The target is small ribosomal subunit protein bS20 from Chrysiogenaceae, a component of the bacterial ribosome.

Target sequence: MAHTSSARKRIRQSQKKHARNSYVKTTLRTFNKKFNKAVEAGDKEQVQTLFRQCQKKFSQAAAKGVIHKNTASRKVSRLAQAAKKVLVES

The starting design is a 73-residue minibinder: QLSEYSKERRKDFLGIIDFARWLVENGKSDEAVETLQVLASLARSESDDAAVEAFLTEEVKVIKKKLKKKKSQ

Structure prediction before any mutation:
Amino acid sequence: MAHTSSARKRIRQSQKKHARNSYVKTTLRTFNKKFNKAVEAGDKEQVQTLFRQCQKKFSQAAAKGVIHKNTASRKVSRLAQAAKKVLVES
Amino acid sequence: QLSEYSKERRKDFLGIIDFARWLVENGKSDEAVETLQVLASLARSESDDAAVEAFLTEEVKVIKKKLKKKKSQ
């Protein structure tokens, strides 16, 4: 079998895309966990800060095609509802 | 008339809209603008129909009106 320059380029490009998608998904998971911890703690300031970061990260991931826009919409909606509950409560 | 898909999309958007409205009402205008920008990005989908678009247009219009009143005060 002959591994052409085009075939090697496709393999490298596929590996770069996979690594980028995996990095993005790991970042989303990390921010989601941090947000949930802040909600559990009732930490209003951290909930506000982390929600702003989460909504940006999830929407950017959807724009890159890493996750579907519907998945991102559902997640941001759920995060927003959780944030509102914490911020409304004394 | 909404399909089941459009009803689910509308429910998800409503959660984001409710929070943006709350942000405006609580003097968090910069945060509200950010959330509306995220909503606009997520709402661009070939699958959404005209009823979902009209819903979003009306809800966002109300929030933007409140933002203008807050800035003028």

The site is a helical face of the target, where nonpolar F51, V76, A80 and L87 lie among positively charged R52, K69, R74 and K84. The binder meets it with two helices. All structures and binding effects here are computational estimates, and none has been checked by experiment. Each mutant carries substitutions in the binder and is compared with the template, the best design so far.

What do F13Y, K28Y, S41R and L42F do together? In helix 1, F13 grazes target S73, while loop residue K28 hydrogen-bonds to target Q48. In helix 2, S41 has a backbone hydrogen bond with target K69, and L42 rests against target S59, A72, S73 and V76.

Result: The predicted effect is positive, and this mutant becomes the template. Y13, Y28 and R41 lie against target S73, Q48 and S59 respectively, F42 keeps the leucine's partners, and binder E46 gains a salt bridge to target K69. Larger side chains may fill the interface better, though no single substitution can be credited.

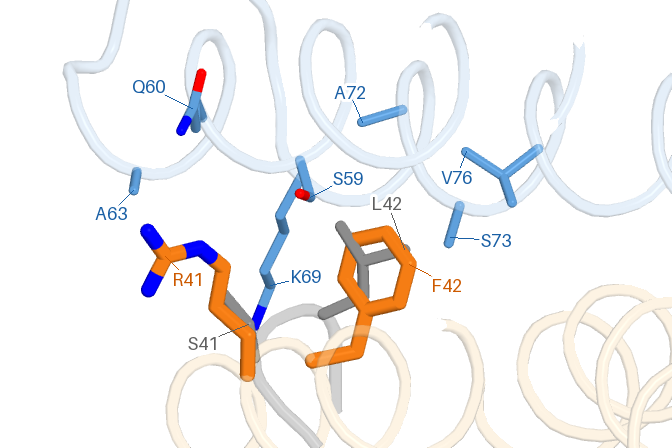
L42F and S41R near target S59, A72 and V76, with old side chains gray, new ones orange and target residues blue. Throughout, dashed lines are the polar contacts of just the one model drawn; the text goes by what most predictions agree on, which may be fewer bonds.

What happens with T35M and F42L? In helix 2, T35 hydrogen-bonds to target Q55, and F42 covers the patch around target V76.

Result: The modelled interaction gets much weaker. The binder shifts, bringing M35 to target C54, F58 and L79 and losing hydrogen bonds to target N70 and S73. Leucine suited the original placement in the starting design, so methionine is the likelier cause.

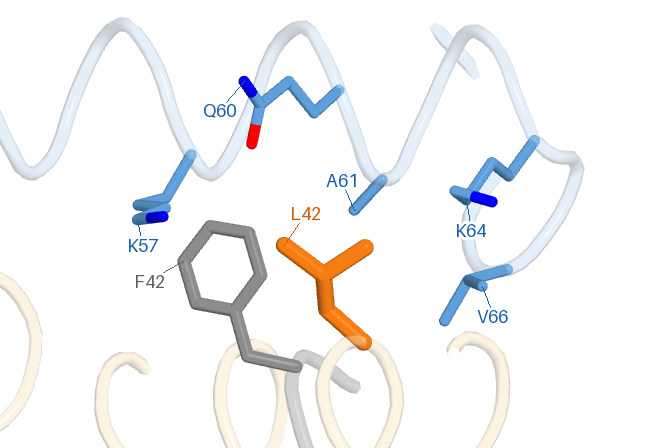
F42L in overlaid binders, near target K57, Q60 and A61.

How do Y5W, K11E, D12K and F19E fare in helix 1? Y5 hydrogen-bonds to target N70, K11 skims target S77, and D12 contacts target R74 and S77. F19 nestles among target F51, A80, A83, K84 and L87.

Result: The predicted effect is negative. The binder docks differently, with K12 against target Y23 and E19 at target T27 and T30. Plausibly, glutamate suits the nonpolar patch poorly and lysine is repelled by target R74.

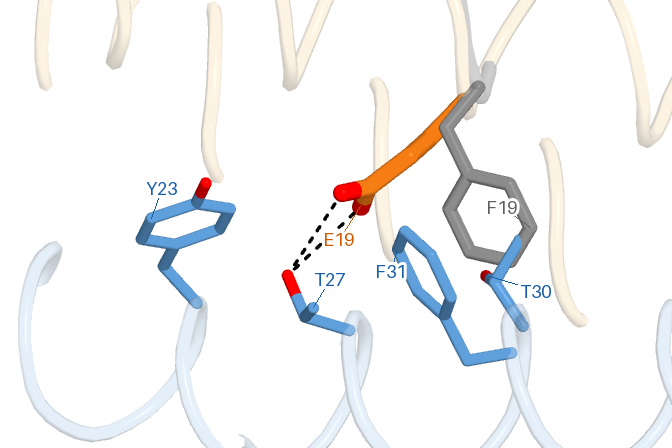
F19E in overlaid binders, near target Y23, T27 and T30.

What about E34Q and D48Y? E34, in helix 2, forms a salt bridge with target R52, and the binder's loop residue D48 brushes target K69.

Result: The modelled interaction is essentially unchanged, and the template stays. Q34 hydrogen-bonds to target R52, perhaps compensating for the lost charge pair, while Y48 finds no lasting partner.

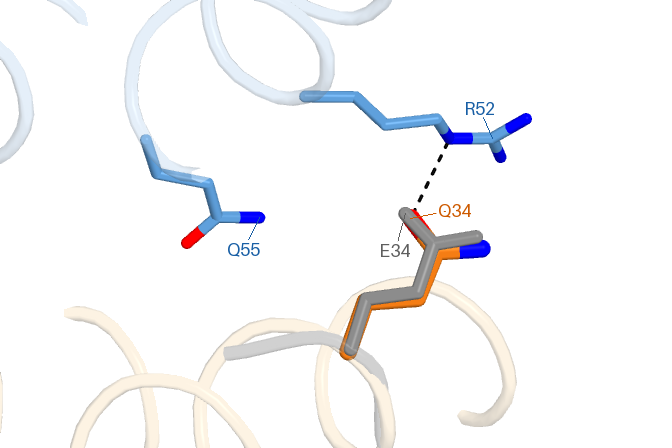
E34Q beside target R52 and Q55.

What if K11L accompanies F19E? K11 only just reaches target S77, whereas F19 sits in the patch around target F51.

Result: The predicted effect is strongly negative. The binder again docks elsewhere, with E19 on target T30. Both mutants carrying F19E relocate, which suggests that burying a charge in that patch is costly.

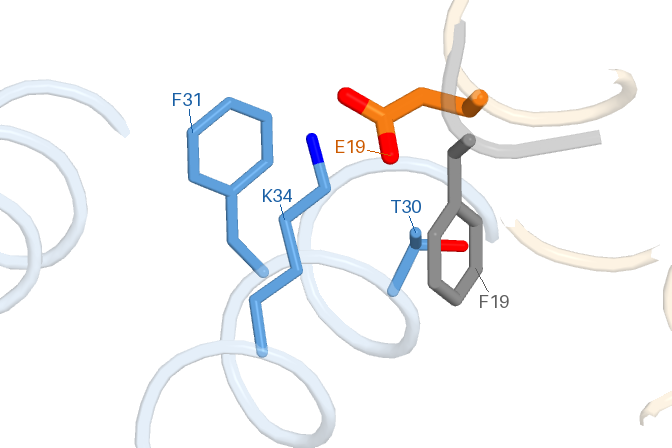
F19E in overlaid binders, near target T30, F31 and K34.

Where do R9A, D12L, G15N and E31A lead? In helix 1, R9 hydrogen-bonds to target N70 and S73, D12 contacts target R74 and S77, and G15 lightly touches target S77, A80 and Q81. In helix 2, E31 pairs with target R52.

Result: The modelled interaction becomes far weaker. N15 gains a hydrogen bond to target S77 and L12 keeps the aspartate's contacts, but A9 loses its hold and A31 cannot form a salt bridge. Those polar losses probably outweigh the gain.

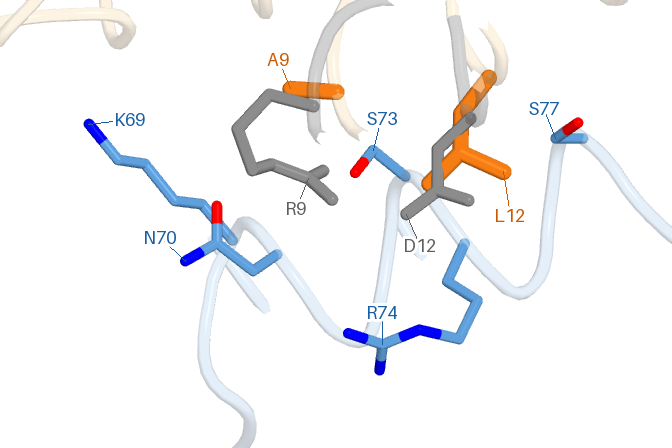
D12L and R9A near target N70, S73 and R74.

How does helix 2 respond to V38Q and F42Y? V38 leans on target Q55, and F42 on target S59, A72, S73 and V76.

Result: The predicted effect is sharply negative. Q38 adds a hydrogen bond to target S59, but Y42 hardly reaches its patch, and binder T35 loses its bond to target Q55. There may be too little room for the added hydroxyl or the longer glutamine.

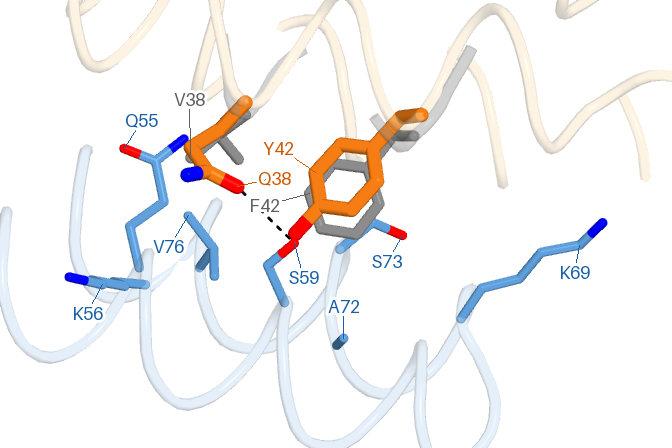
F42Y and V38Q near target Q55, S59 and V76.

What comes of G15P and I16L in helix 1? G15 has only glancing contact with target S77, A80 and Q81, while I16 lies against target V76 and S77.

Result: The modelled interaction gets stronger, and both substitutions enter the template. P15 settles against target S77 and L16 keeps the isoleucine's partners, although binder E46 loses its salt bridge to target K69. Proline often strains a helix, so its added contact may offset that cost, or leucine may simply fit better.

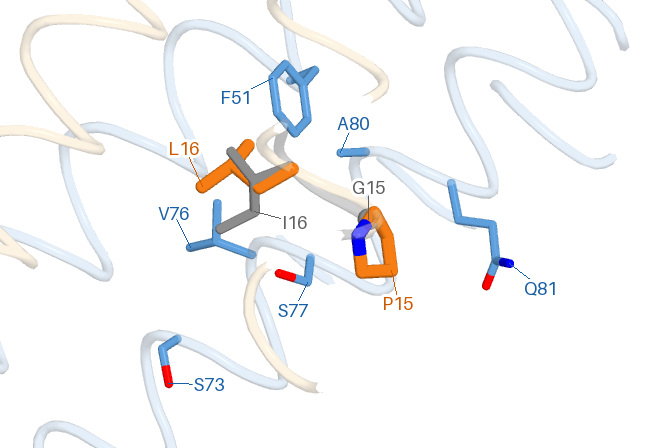
I16L and G15P near target V76, S77 and A80.

What do D12E, L16Y, E31G and S45V bring? D12 and E31 form salt bridges with target R74 and R52 respectively. L16 touches target V76 and S77, and S45, in helix 2, grazes target K69.

Result: The predicted effect is very negative, and the binder cannot be placed reliably. Crowding by tyrosine or a helix loosened by glycine could contribute, but there are no dependable contacts to check.

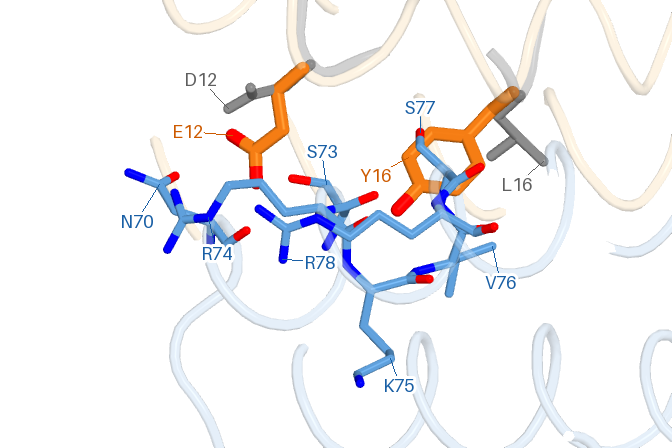
L16Y and D12E overlaid on the template, near target R74, V76 and S77.

How about L16I, E31Q, T35R and F42T? L16 and F42 both touch target V76, E31 pairs with target R52, and T35 bonds to target Q55.

Result: The modelled interaction is much weaker, with no trustworthy docking position. Isoleucine was tolerated earlier, so suspicion falls more on losing the F42 ring or adding arginine beside a positive surface.

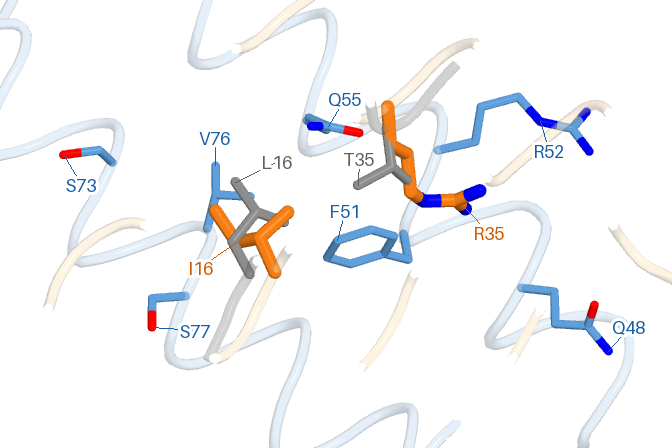
L16I and T35R near target R52, Q55 and V76.

What follows from D12V, Y13M, P15A and E34T? The old residues contact target R74, S73, S77 and R52 respectively, the two acids through salt bridges.

Result: A large negative effect is predicted, and the binder's position is uncertain. Removing two acids that face arginines is one possible reason.

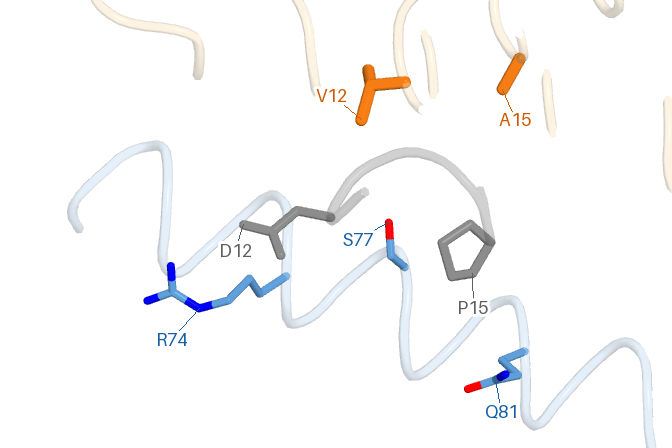
D12V and P15A overlaid on the template, near target R74, S77 and Q81.

What is the effect of E31R, V38A, F42H and D48G? E31 pairs with target R52, V38 and F42 rest on target Q55 and V76 respectively, and D48 skims target K69.

Result: The modelled interaction gets far weaker, leaving no dependable arrangement. R31 might repel target R52, while alanine and histidine offer less nonpolar surface.

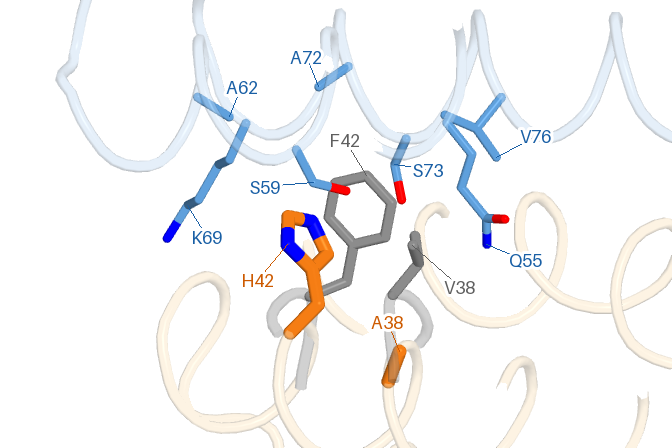
F42H and V38A near target Q55, S59 and V76.

How does a mutant with F19M, L23P, Y28Q and E34I behave? F19 fills the patch around target F51, and L23, in helix 1, has no regular target partner. Y28 touches target Q48, and E34 pairs with target R52.

Result: The predicted effect is heavily negative. The binder shifts, M19 keeps only target F51 and A80, and Q28 and I34 lose contact. Proline may also distort helix 1 here.

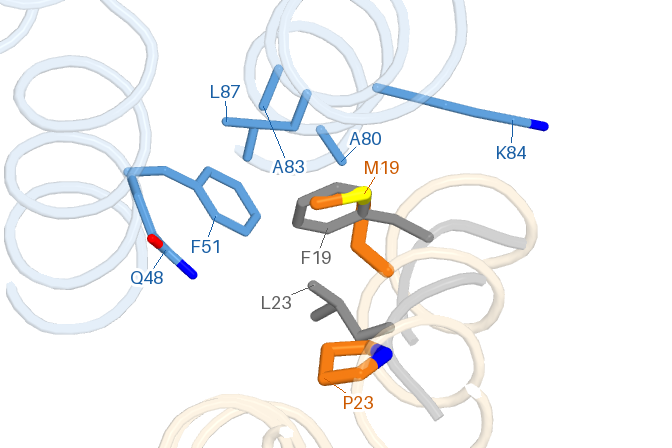
F19M and L23P near target F51, A80 and L87.

What happens with E31V and E34D? Both glutamates form salt bridges with target R52.

Result: The predicted effect is roughly neutral, so the template is retained. D34 keeps its salt bridge and V31 lies against target Q48, F51 and R52, while binder D18 loses its bridge to target K84. New packing seems to balance the lost charge pairs.

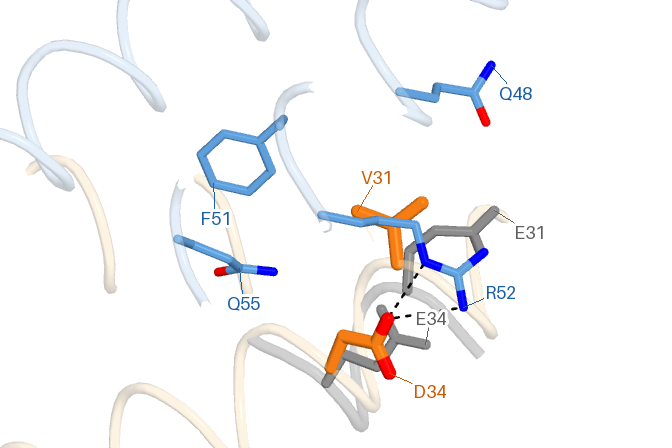
E31V and E34D near target Q48, F51 and R52.

What do R9L and Y13V do to helix 1? R9 hydrogen-bonds to target N70 and S73, and Y13 leans on that same serine.

Result: The modelled interaction turns much weaker, and no placement is convincing. Like alanine earlier, leucine cannot supply the arginine's hydrogen bonds, though losing the tyrosine ring may matter too.

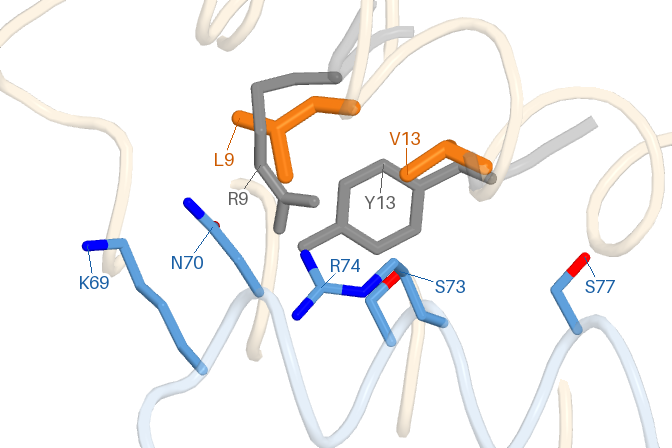
R9L and Y13V near target N70 and S73.

Where do D12Q, Y13W, W22E and E31Q take the design? D12 and E31 pair with target R74 and R52 respectively, and Y13 touches target S73. W22, in helix 1, covers target K84, L87 and V88.

Result: The predicted effect is strongly negative. The glutamines stay in contact without salt bridges, W13 remains on target S73, and E22 no longer reaches target L87. Lost charge pairing and reduced nonpolar cover probably add up.

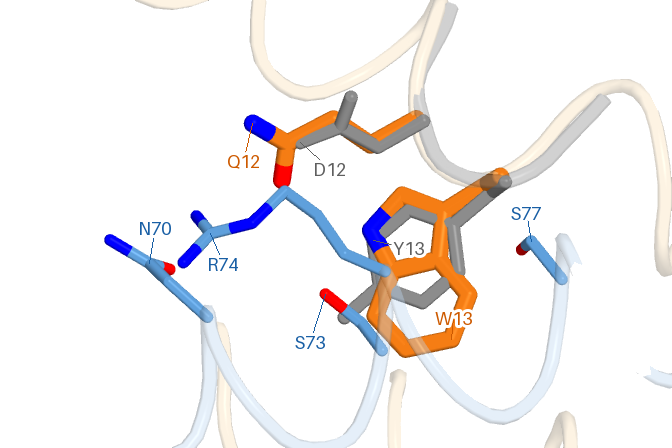
D12Q and Y13W near target S73, R74 and S77.

What about D18W with F19M? In helix 1, D18 forms a salt bridge with target K84, and F19 contacts target F51, A80, A83, K84 and L87.

Result: The modelled interaction ends up far weaker. W18 lies on target K84, L87 and V88, but M19 covers less of its patch, and the shifted binder loses its hydrogen bonds to target N70. Both F19M mutants shift, hinting that the ring helps position the binder.

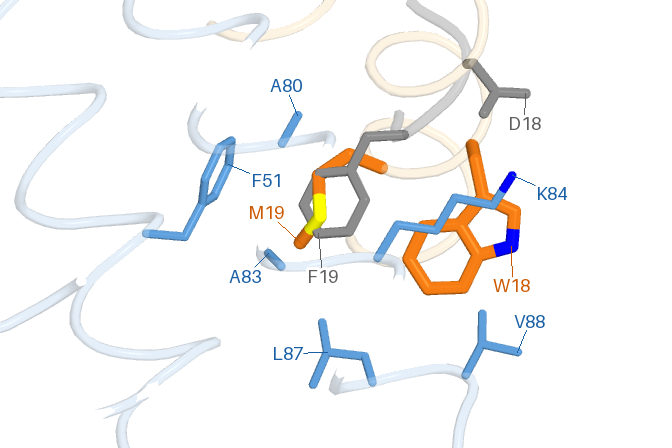
F19M and D18W near target F51, K84 and L87.

How do Y28H, E34W, T35Y and D48W fare? The old residues meet target Q48, R52, Q55 and, faintly, K69, in that order.

Result: The predicted effect is large and negative, with the binder's placement unresolved. Bulky rings at binder positions 34 and 35 may crowd the interface, but no reliable contacts confirm this.

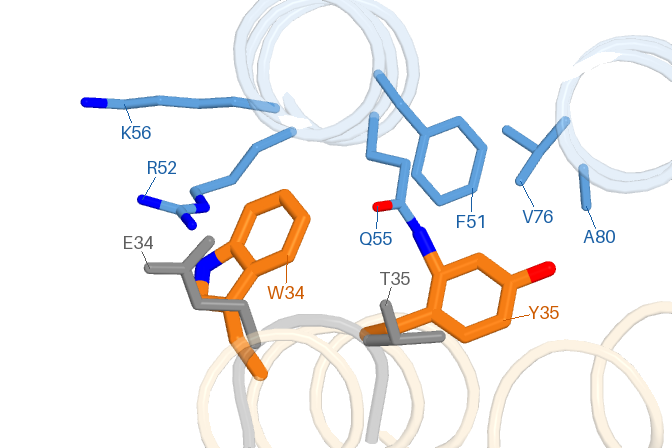
E34W and T35Y near target R52, Q55 and K56.

The best design overall carries F13Y, G15P, I16L, K28Y, S41R and L42F, and its modelled interaction is much stronger than the starting design's.

Final sequence: QLSEYSKERRKDYLPLIDFARWLVENGYSDEAVETLQVLARFARSESDDAAVEAFLTEEVKVIKKKLKKKKSQ

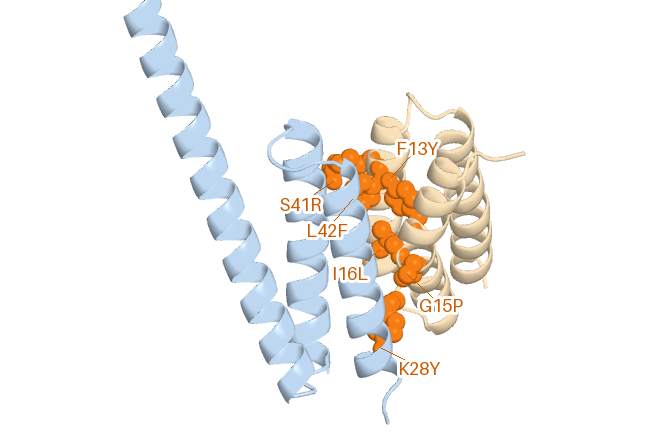
The final complex, with the target pale blue, the binder pale orange and side chains that differ from the start as orange spheres.

For this target, the predictions favor a nonpolar center with polar partners around it, although substitutions always came in groups and individual roles are inferred. Binder F19 and W22 supply aromatic cover for the surface spanning target F51 to L87, while L16 and F42 rest on target V76. Binder Y13, P15, Y28 and R41 extend the packing.

Around that center, the models favor binder R9 for hydrogen bonds to target N70 and S73, compact T35 and V38 beside target Q55, and acids at binder positions 12 and 18 facing target R74 and K84. Binder positions 31 and 34 are more forgiving, since either can lose its charge in a mutant where the other remains acidic. The predictions argue against a charge or methionine at binder position 19, polar replacements at 22 or 42, bulky residues at 35, and removing the arginine at 9.